Antibody Fv designs against a plasmid stabilization system protein

The target was a plasmid stabilization system protein from Planctomycetota: MDERPFWFHPDASAEVLVAHDRYGEVTFKLAERFQDELERSRQTITRGPQVWPEYLYGTQRYLLKGFPYFIVYRAVPDRIEIIAVAHERQRPGYWADRTVS

The starting Fv, its heavy (H:) and light (L:) chains each numbered sequentially, was: VH: QVQLVQSGGGVVQPRRSLRLSCAASGFPFLVIDMHWVRQAPGKGLEWVAVISQDGVDKYYADSVKGRFTVSRDNSKNTLYLQMNSLRAEDTSVYYCARELVVPGLSPKSRNAFDTWGQGTLVTVSS VL: QPVLTQPPSASGSPGQRVTISCSGSSSNIGSRGVNWYQQLPGTAPKLLIYSNNKRLSGVPDRFSGSKSGTSASLAISGLQSEDEAVYYCAAGDSSRPGSVVFGGGTKLTVL

A model of the two together, with the target as the first chain:
Amino acid sequence: MDERPFWFHPDASAEVLVAHDRYGEVTFKLAERFQDELERSRQTITRGPQVWPEYLYGTQRYLLKGFPYFIVYRAVPDRIEIIAVAHERQRPGYWADRTVS
Amino acid sequence: QVQLVQSGGGVVQPRRSLRLSCAASGFPFLVIDMHWVRQAPGKGLEWVAVISQDGVDKYYADSVKGRFTVSRDNSKNTLYLQMNSLRAEDTSVYYCARELVVPGLSPKSRNAFDTWGQGTLVTVSS
Amino acid sequence: QPVLTQPPSASGSPGQRVTISCSGSSSNIGSRGVNWYQQLPGTAPKLLIYSNNKRLSGVPDRFSGSKSGTSASLAISGLQSEDEAVYYCAAGDSSRPGSVVFGGGTKLTVL
């Protein structure tokens, strides 16, 4: 099993906080559901990172259920990097600079 | 509302153990590195430990290394500090703290703490 | 004992400007962003300034920070009685991953 540690890019963490707070302005329960779906998705990716669709700049993507967001990630030898938590209406690849280390 | 609620403190004898808990709410716990900071009575702040988002990377102050273990359970949104082989000099108020995350923050400017728990007193005395 | 050096005390009268210095080294202040905390008696610290000079949301603009070389400064203009507190500087340390070093704290008295 692929049990590599994961890491959210700081700008991806910021995107998560922004999205969470926006859903919280609707209801506390909706923000909680977003957080739960994010954790479920992270666990699913960690268990089998290779199986999800290829995306831009050597990344893969994973759609969140019930939210207009997807996770952009890259599996590197020592970790799984979460590059972006992107709203589906954002410009494809706006996060490309995050893939340069 | 962003909140860190601590529990688990108390009075213990030297060489005994204690576990502190810090329950997070109001933010996505899994995307944030978490820290412990302590303050001895009448003294300043001393950083104790950090744990990465996924719980894999852990770093400690030299004063506690080998005796304290930080851990987290992301399914429970809870941070822990296991304190073993306690000494009188470990007597402090212990704070949990979340790392600040803002868009575009330089990696060199990480490790600011924008939310702190209320503090938990640990007294080590015989 | 504290890695960063601050004066143990500072004072000012209402309406005045006071500055609190913080001195470190190349591995901390010289290479990492400086943060400033306010601690009122019996409470947890509160972040005021991060990344040398950026105010956290909700912090009055009379608080400002600056950094030069291995030294940093917190300035409080228009001093008010509620500013009476202990102020700590902090920074990461490039030689120790994830670590944070603090100053010894400066007790500000409003006269």

All structures and outcomes here were computed, and none was measured.

1. The H:F27L/P28Y/Q53F/V101M variant, built from the starting design as the first baseline, was predicted to be a much weaker binder. H:Pro28 had nestled against target Val16, Leu17, His20 and Gln35, H:Gln53 had hydrogen-bonded to the backbone of target Phe8, and H:Val101 had covered target Ser13, Ala14 and Leu17. The variant could not be placed reliably. Larger side chains at these three sites may have crowded the interface, but no single mutation could be blamed.

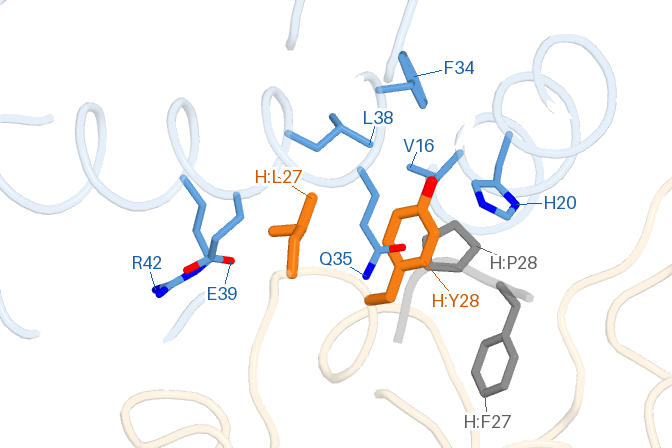
H:P28Y and H:F27L near target Val16, His20 and Gln35, with old side chains gray, new ones orange and target residues blue. The close-ups each come from a single predicted structure, whose polar contacts are dashed; the text goes by what most predictions agree on, which may be fewer bonds.

2. The predicted effect of H:G26I/F27Q/L30K/V56A was to reduce binding sharply relative to the baseline. H:Leu30 had rested on target Phe8 and H:Val56 on target Pro5, while H:Gly26 and H:Phe27 had only grazed the target. Weakening two nonpolar contacts was one possible cause and distorting CDR-H1 another, with no dependable model of the complex to decide between them.

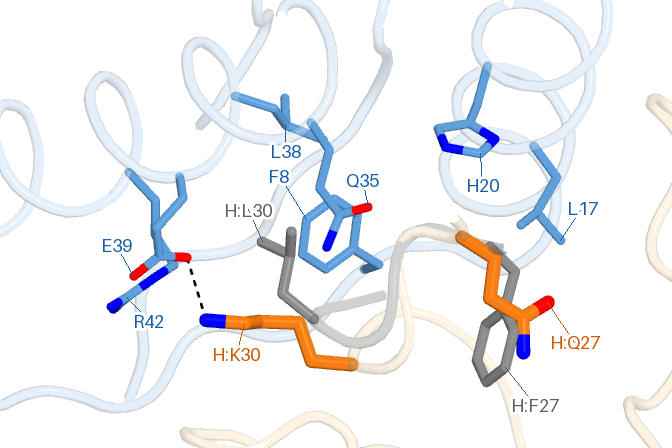
H:L30K and H:F27Q with target Phe8, Leu17, His20 and Gln35.

3. The computed affinity of H:P28N/D54K was far lower than the baseline's. Asparagine replaced the compact proline ring beside target Val16 and Leu17, and lysine reversed the charge of a residue lying against target Pro5 and Phe6. Either change could have disrupted the fit, and the variant's own contacts remained uncertain.

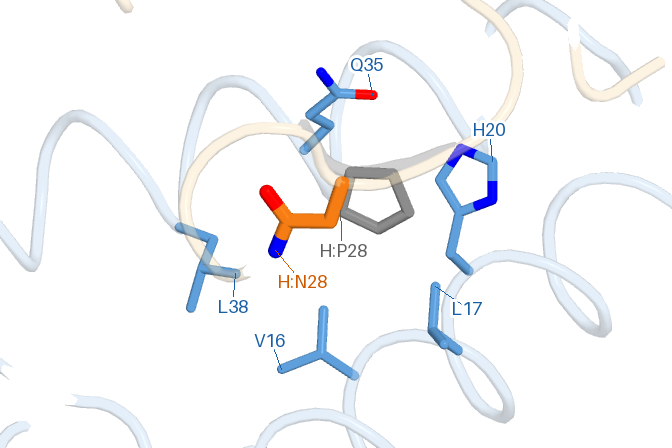
H:P28N laid onto the baseline's pose, beside target Val16, Leu17, His20 and Gln35.

4. Made from the same baseline, H:P28L/D54R was modelled as much the weaker binder. No convincing bound arrangement emerged. Leucine kept H:28 nonpolar, which suggested that hydrophobicity could not stand in for proline's shape, that a long, positive side chain at H:54 was unwelcome near target Pro5 and Phe6, or both.

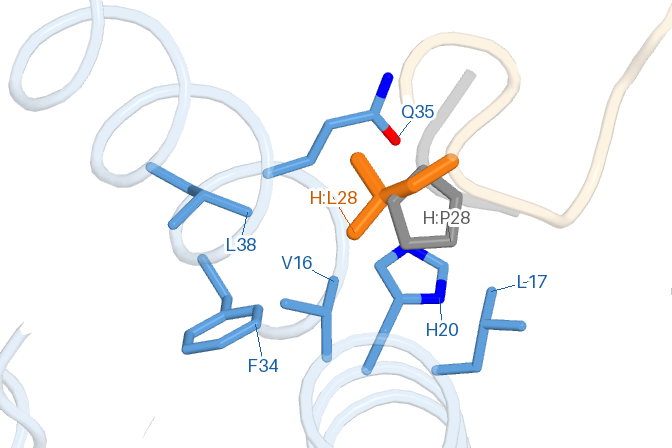
H:P28L among target Val16, Leu17, His20 and Gln35.

5. What H:F27V/F29W did to predicted binding was reduce it. H:Phe27 had brushed target Leu17, His20 and Gln35, whereas H:Val27 made a backbone hydrogen bond to that glutamine. However, H:Pro28 lost its packing against target Gln35, and H:Trp29 held no steady contact where phenylalanine had lightly met the same residue. The loop may have shifted at a cost the new bond did not repay.

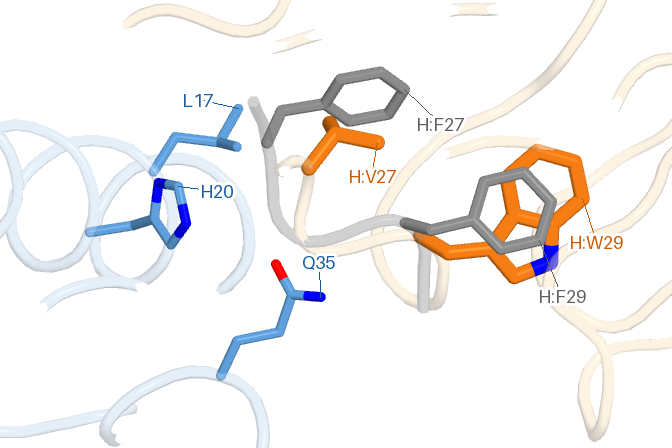
H:F27V and H:F29W with target Leu17, His20 and Gln35.

6. For H:P28G/F29W/V101D/P103N, expected affinity was far below the baseline's. The mutations removed both the H:Pro28 ring and the H:Pro103 ring, which had leaned on target Ala14, possibly loosening two loops. They also put a carboxylate where H:Val101 had met nonpolar target Ala14 and Leu17, a costly place to bury a charge. These remained inferences, since the variant's position was unresolved.

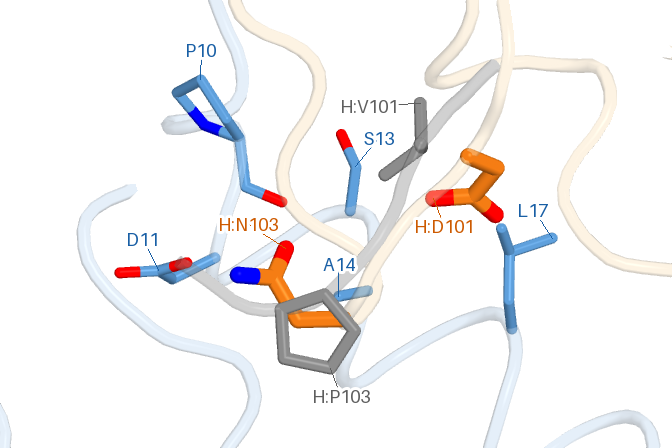
H:P103N and H:V101D laid onto the baseline's pose, near target Asp11, Ser13, Ala14 and Leu17.

7. The H:G26S/F27Y variant was built from the baseline and was the weaker binder in the prediction. H:Gly26 had only skimmed target His20, while H:Ser26 made a backbone hydrogen bond to it and reached target Phe28. H:Tyr27 bonded through its backbone to target Gln35, and H:Pro28 again lost its packing there. As in trial 5, the proline's original seating appeared to matter more than added hydrogen bonds.

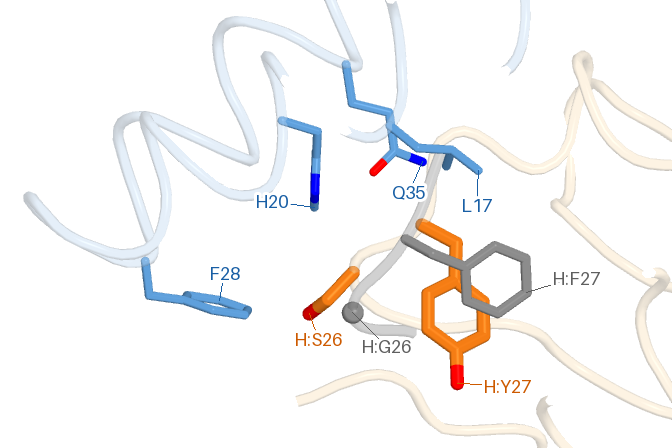
H:F27Y and H:G26S beside target Leu17, His20, Phe28 and Gln35.

8. The modelled effect of H:L30R/Q53N was to improve binding greatly, and the variant became the baseline. H:Arg30 kept leucine's contact with target Phe8 and added a salt bridge to target Glu39, although it also lay against the like-charged target Arg42. H:Asn53 preserved glutamine's packing and hydrogen bond at target Phe8 with a side chain one carbon shorter. Nearby, H:Asp54 gained contact with target Trp7, and both H:Asp54 and H:Asp57 formed salt bridges with target Arg79. The shorter amide may have drawn CDR-H2 closer, but neither mutation was tested alone.

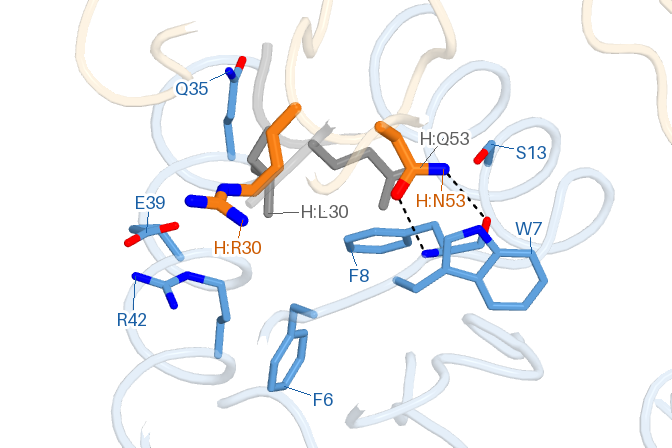
H:L30R and H:Q53N with target Trp7, Phe8, Glu39 and Arg42.

9. The predicted affinity of H:P28I/N111L was much lower than that of the new baseline. H:Ile28 retained target Val16, His20 and Gln35 but lost target Leu17, which H:Val31 picked up. Neither asparagine nor leucine at H:111 had a steady target contact. Such modest changes did not explain so large a drop, though losing proline's backbone restraint may have contributed.

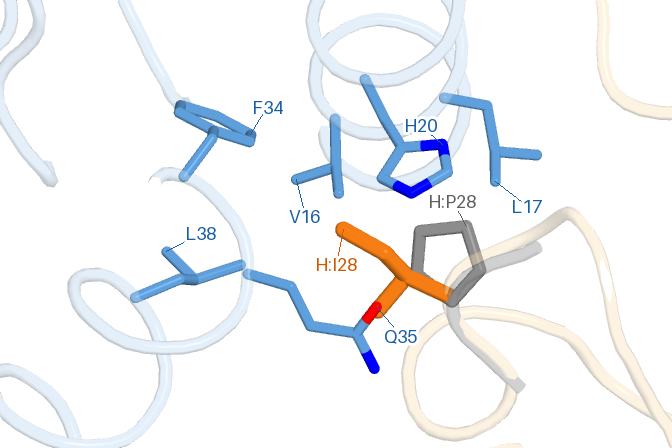
H:P28I among target Val16, Leu17, His20 and Gln35.

10. Derived from the baseline, H:F27D/I32R was computed to be by far the weaker binder. H:Phe27 and H:Ile32 had made only glancing contacts, the latter with target Ser13, and the variant gave no trustworthy complex. The two hydrophobic side chains may have supported CDR-H1 itself in a way that charged ones could not.

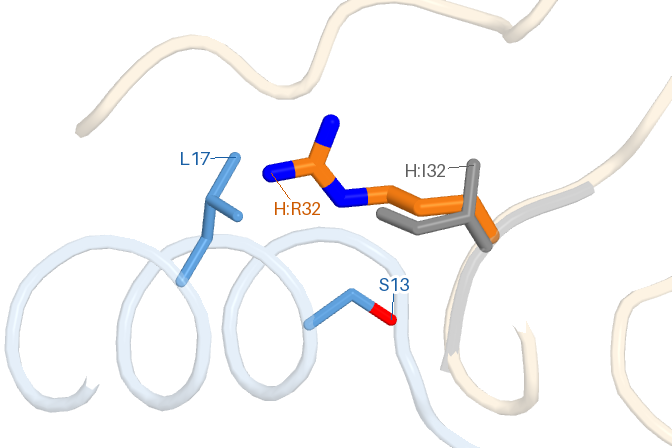
H:I32R laid onto the baseline's pose, near target Ser13 and Leu17.

11. What H:G26T/R110A did to modelled binding was reduce it severely. Alanine removed the long H:Arg110 side chain that had lain against target Pro10, and threonine restricted the backbone where H:Gly26 had skirted target His20. With the binding geometry uncertain, those few contacts did not account for the size of the loss.

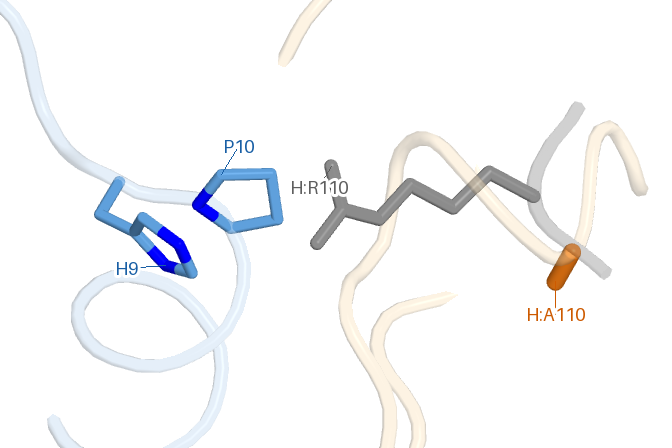
H:R110A laid onto the baseline's pose, beside target His9 and Pro10.

12. For H:P28I/V102G, computed affinity was far lower than the baseline's. H:Val102 had had only marginal contact with target Asp11 and Ala14, but glycine could have slackened CDR-H3. No reliable placement was found. A second large loss with H:Ile28 added to the suspicion that the site by target Val16 and Leu17 preferred proline.

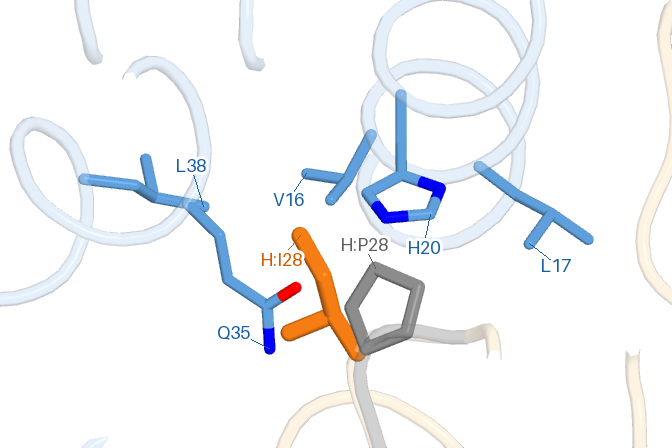
H:P28I laid onto the baseline's pose, with target Val16, Leu17, His20 and Gln35.

13. The H:N53D/D54E/R98Y/V101A variant, made from the baseline, was predicted to bind much more weakly. Aspartate lacked the amide donor that H:Asn53 could offer the backbone of target Phe8, and glutamate lengthened the acid paired with target Arg79. Alanine offered less surface to target Ser13, Ala14 and Leu17, while H:Arg98 had scarcely reached that leucine. Without a credible model of the complex, these possible costs could not be separated.

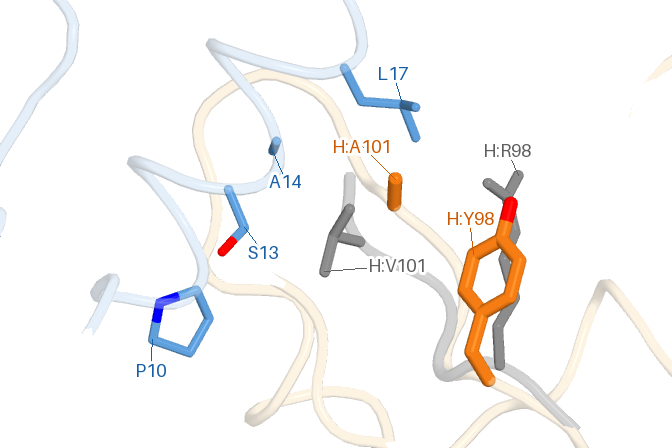
H:V101A and H:R98Y laid onto the baseline's pose, near target Ser13, Ala14 and Leu17.

14. The predicted effect of H:V102T/S109D/N111G with L:R32K was to improve binding, and all four mutations joined the baseline. H:Thr102 only grazed target Ala14, and the other three positions had no steady target contact before or after. Elsewhere, H:Pro107 settled against target His9 and Pro10, while H:Pro103 left target Ala14 and H:Arg110 left target Pro10. The gain probably came indirectly from a rearranged CDR-H3, with no one mutation identifiable as the cause.

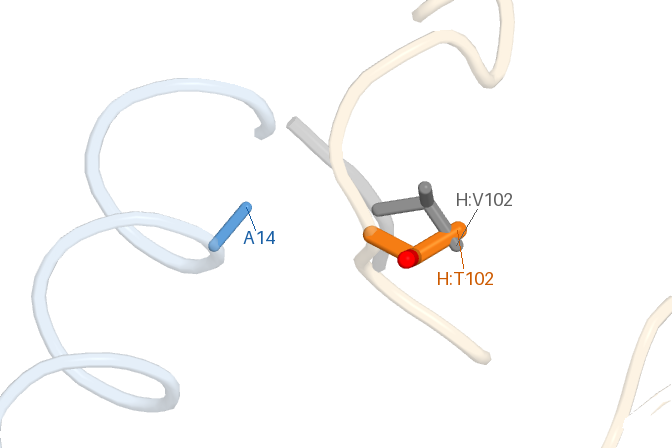
H:V102T beside target Ala14.

15. The expected affinity of H:G26S/R30Y was lower than the baseline's. In this baseline, H:Arg30 lay against target Phe6 and hydrogen-bonded to its backbone, still close to target Arg42. H:Tyr30 instead met target Phe8 and Leu38, and H:Ser26 brushed target His20 as glycine had. Losing the hydrogen bond may have outweighed the relief from charge repulsion, although the serine could also have affected the loop.

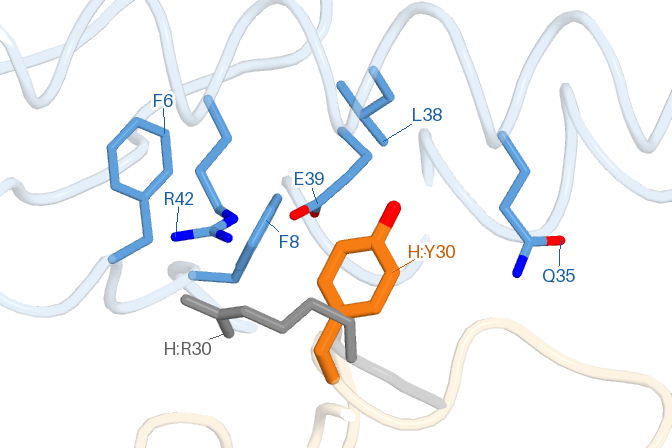
H:R30Y with target Phe6, Phe8, Leu38 and Arg42.

The best design was that of trial 14, carrying H:L30R/Q53N/V102T/S109D/N111G and L:R32K. It was predicted to bind far better than the starting Fv, with a confidently modelled interface. Its sequence was: VH: QVQLVQSGGGVVQPRRSLRLSCAASGFPFRVIDMHWVRQAPGKGLEWVAVISNDGVDKYYADSVKGRFTVSRDNSKNTLYLQMNSLRAEDTSVYYCARELVTPGLSPKDRGAFDTWGQGTLVTVSS VL: QPVLTQPPSASGSPGQRVTISCSGSSSNIGSKGVNWYQQLPGTAPKLLIYSNNKRLSGVPDRFSGSKSGTSASLAISGLQSEDEAVYYCAAGDSSRPGSVVFGGGTKLTVL

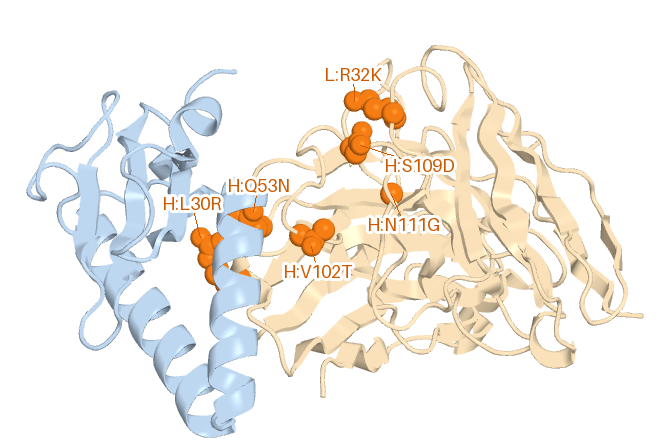
The final complex, with the target pale blue, the binder pale orange and side chains that differ from the start as orange spheres.

The predictions favored a heavy-chain interface with compact, nonpolar side chains on the target's helical face. H:Pro28 sat against target Val16, Leu17, His20 and Gln35, while H:Val31, H:Ile32 and H:Val101 together covered target Phe8, Ser13, Ala14, Val16 and Leu17. H:Pro103 extended this surface to target Val18, and H:Pro107 to target His9 and Pro10.

Along the target's strands, the predictions favored polar partners: arginine at H:30 and a short amide at H:53 for the backbone of target Phe6 and Phe8, and aspartates at H:54 and H:57 for target Arg79, with H:Val56 packed alongside.

They disfavored variants that replaced H:Pro28 or H:Val101, put a positive charge at H:54, or altered H:Gly26, H:Phe27 or H:Phe29, even when new hydrogen bonds formed. Because every trial combined mutations, these preferences were inferred from groups of changes. Overall, the predictions favored keeping H:26 to H:29 and the nonpolar core intact while adjusting the polar contacts and the CDR-H3 positions with little direct contact.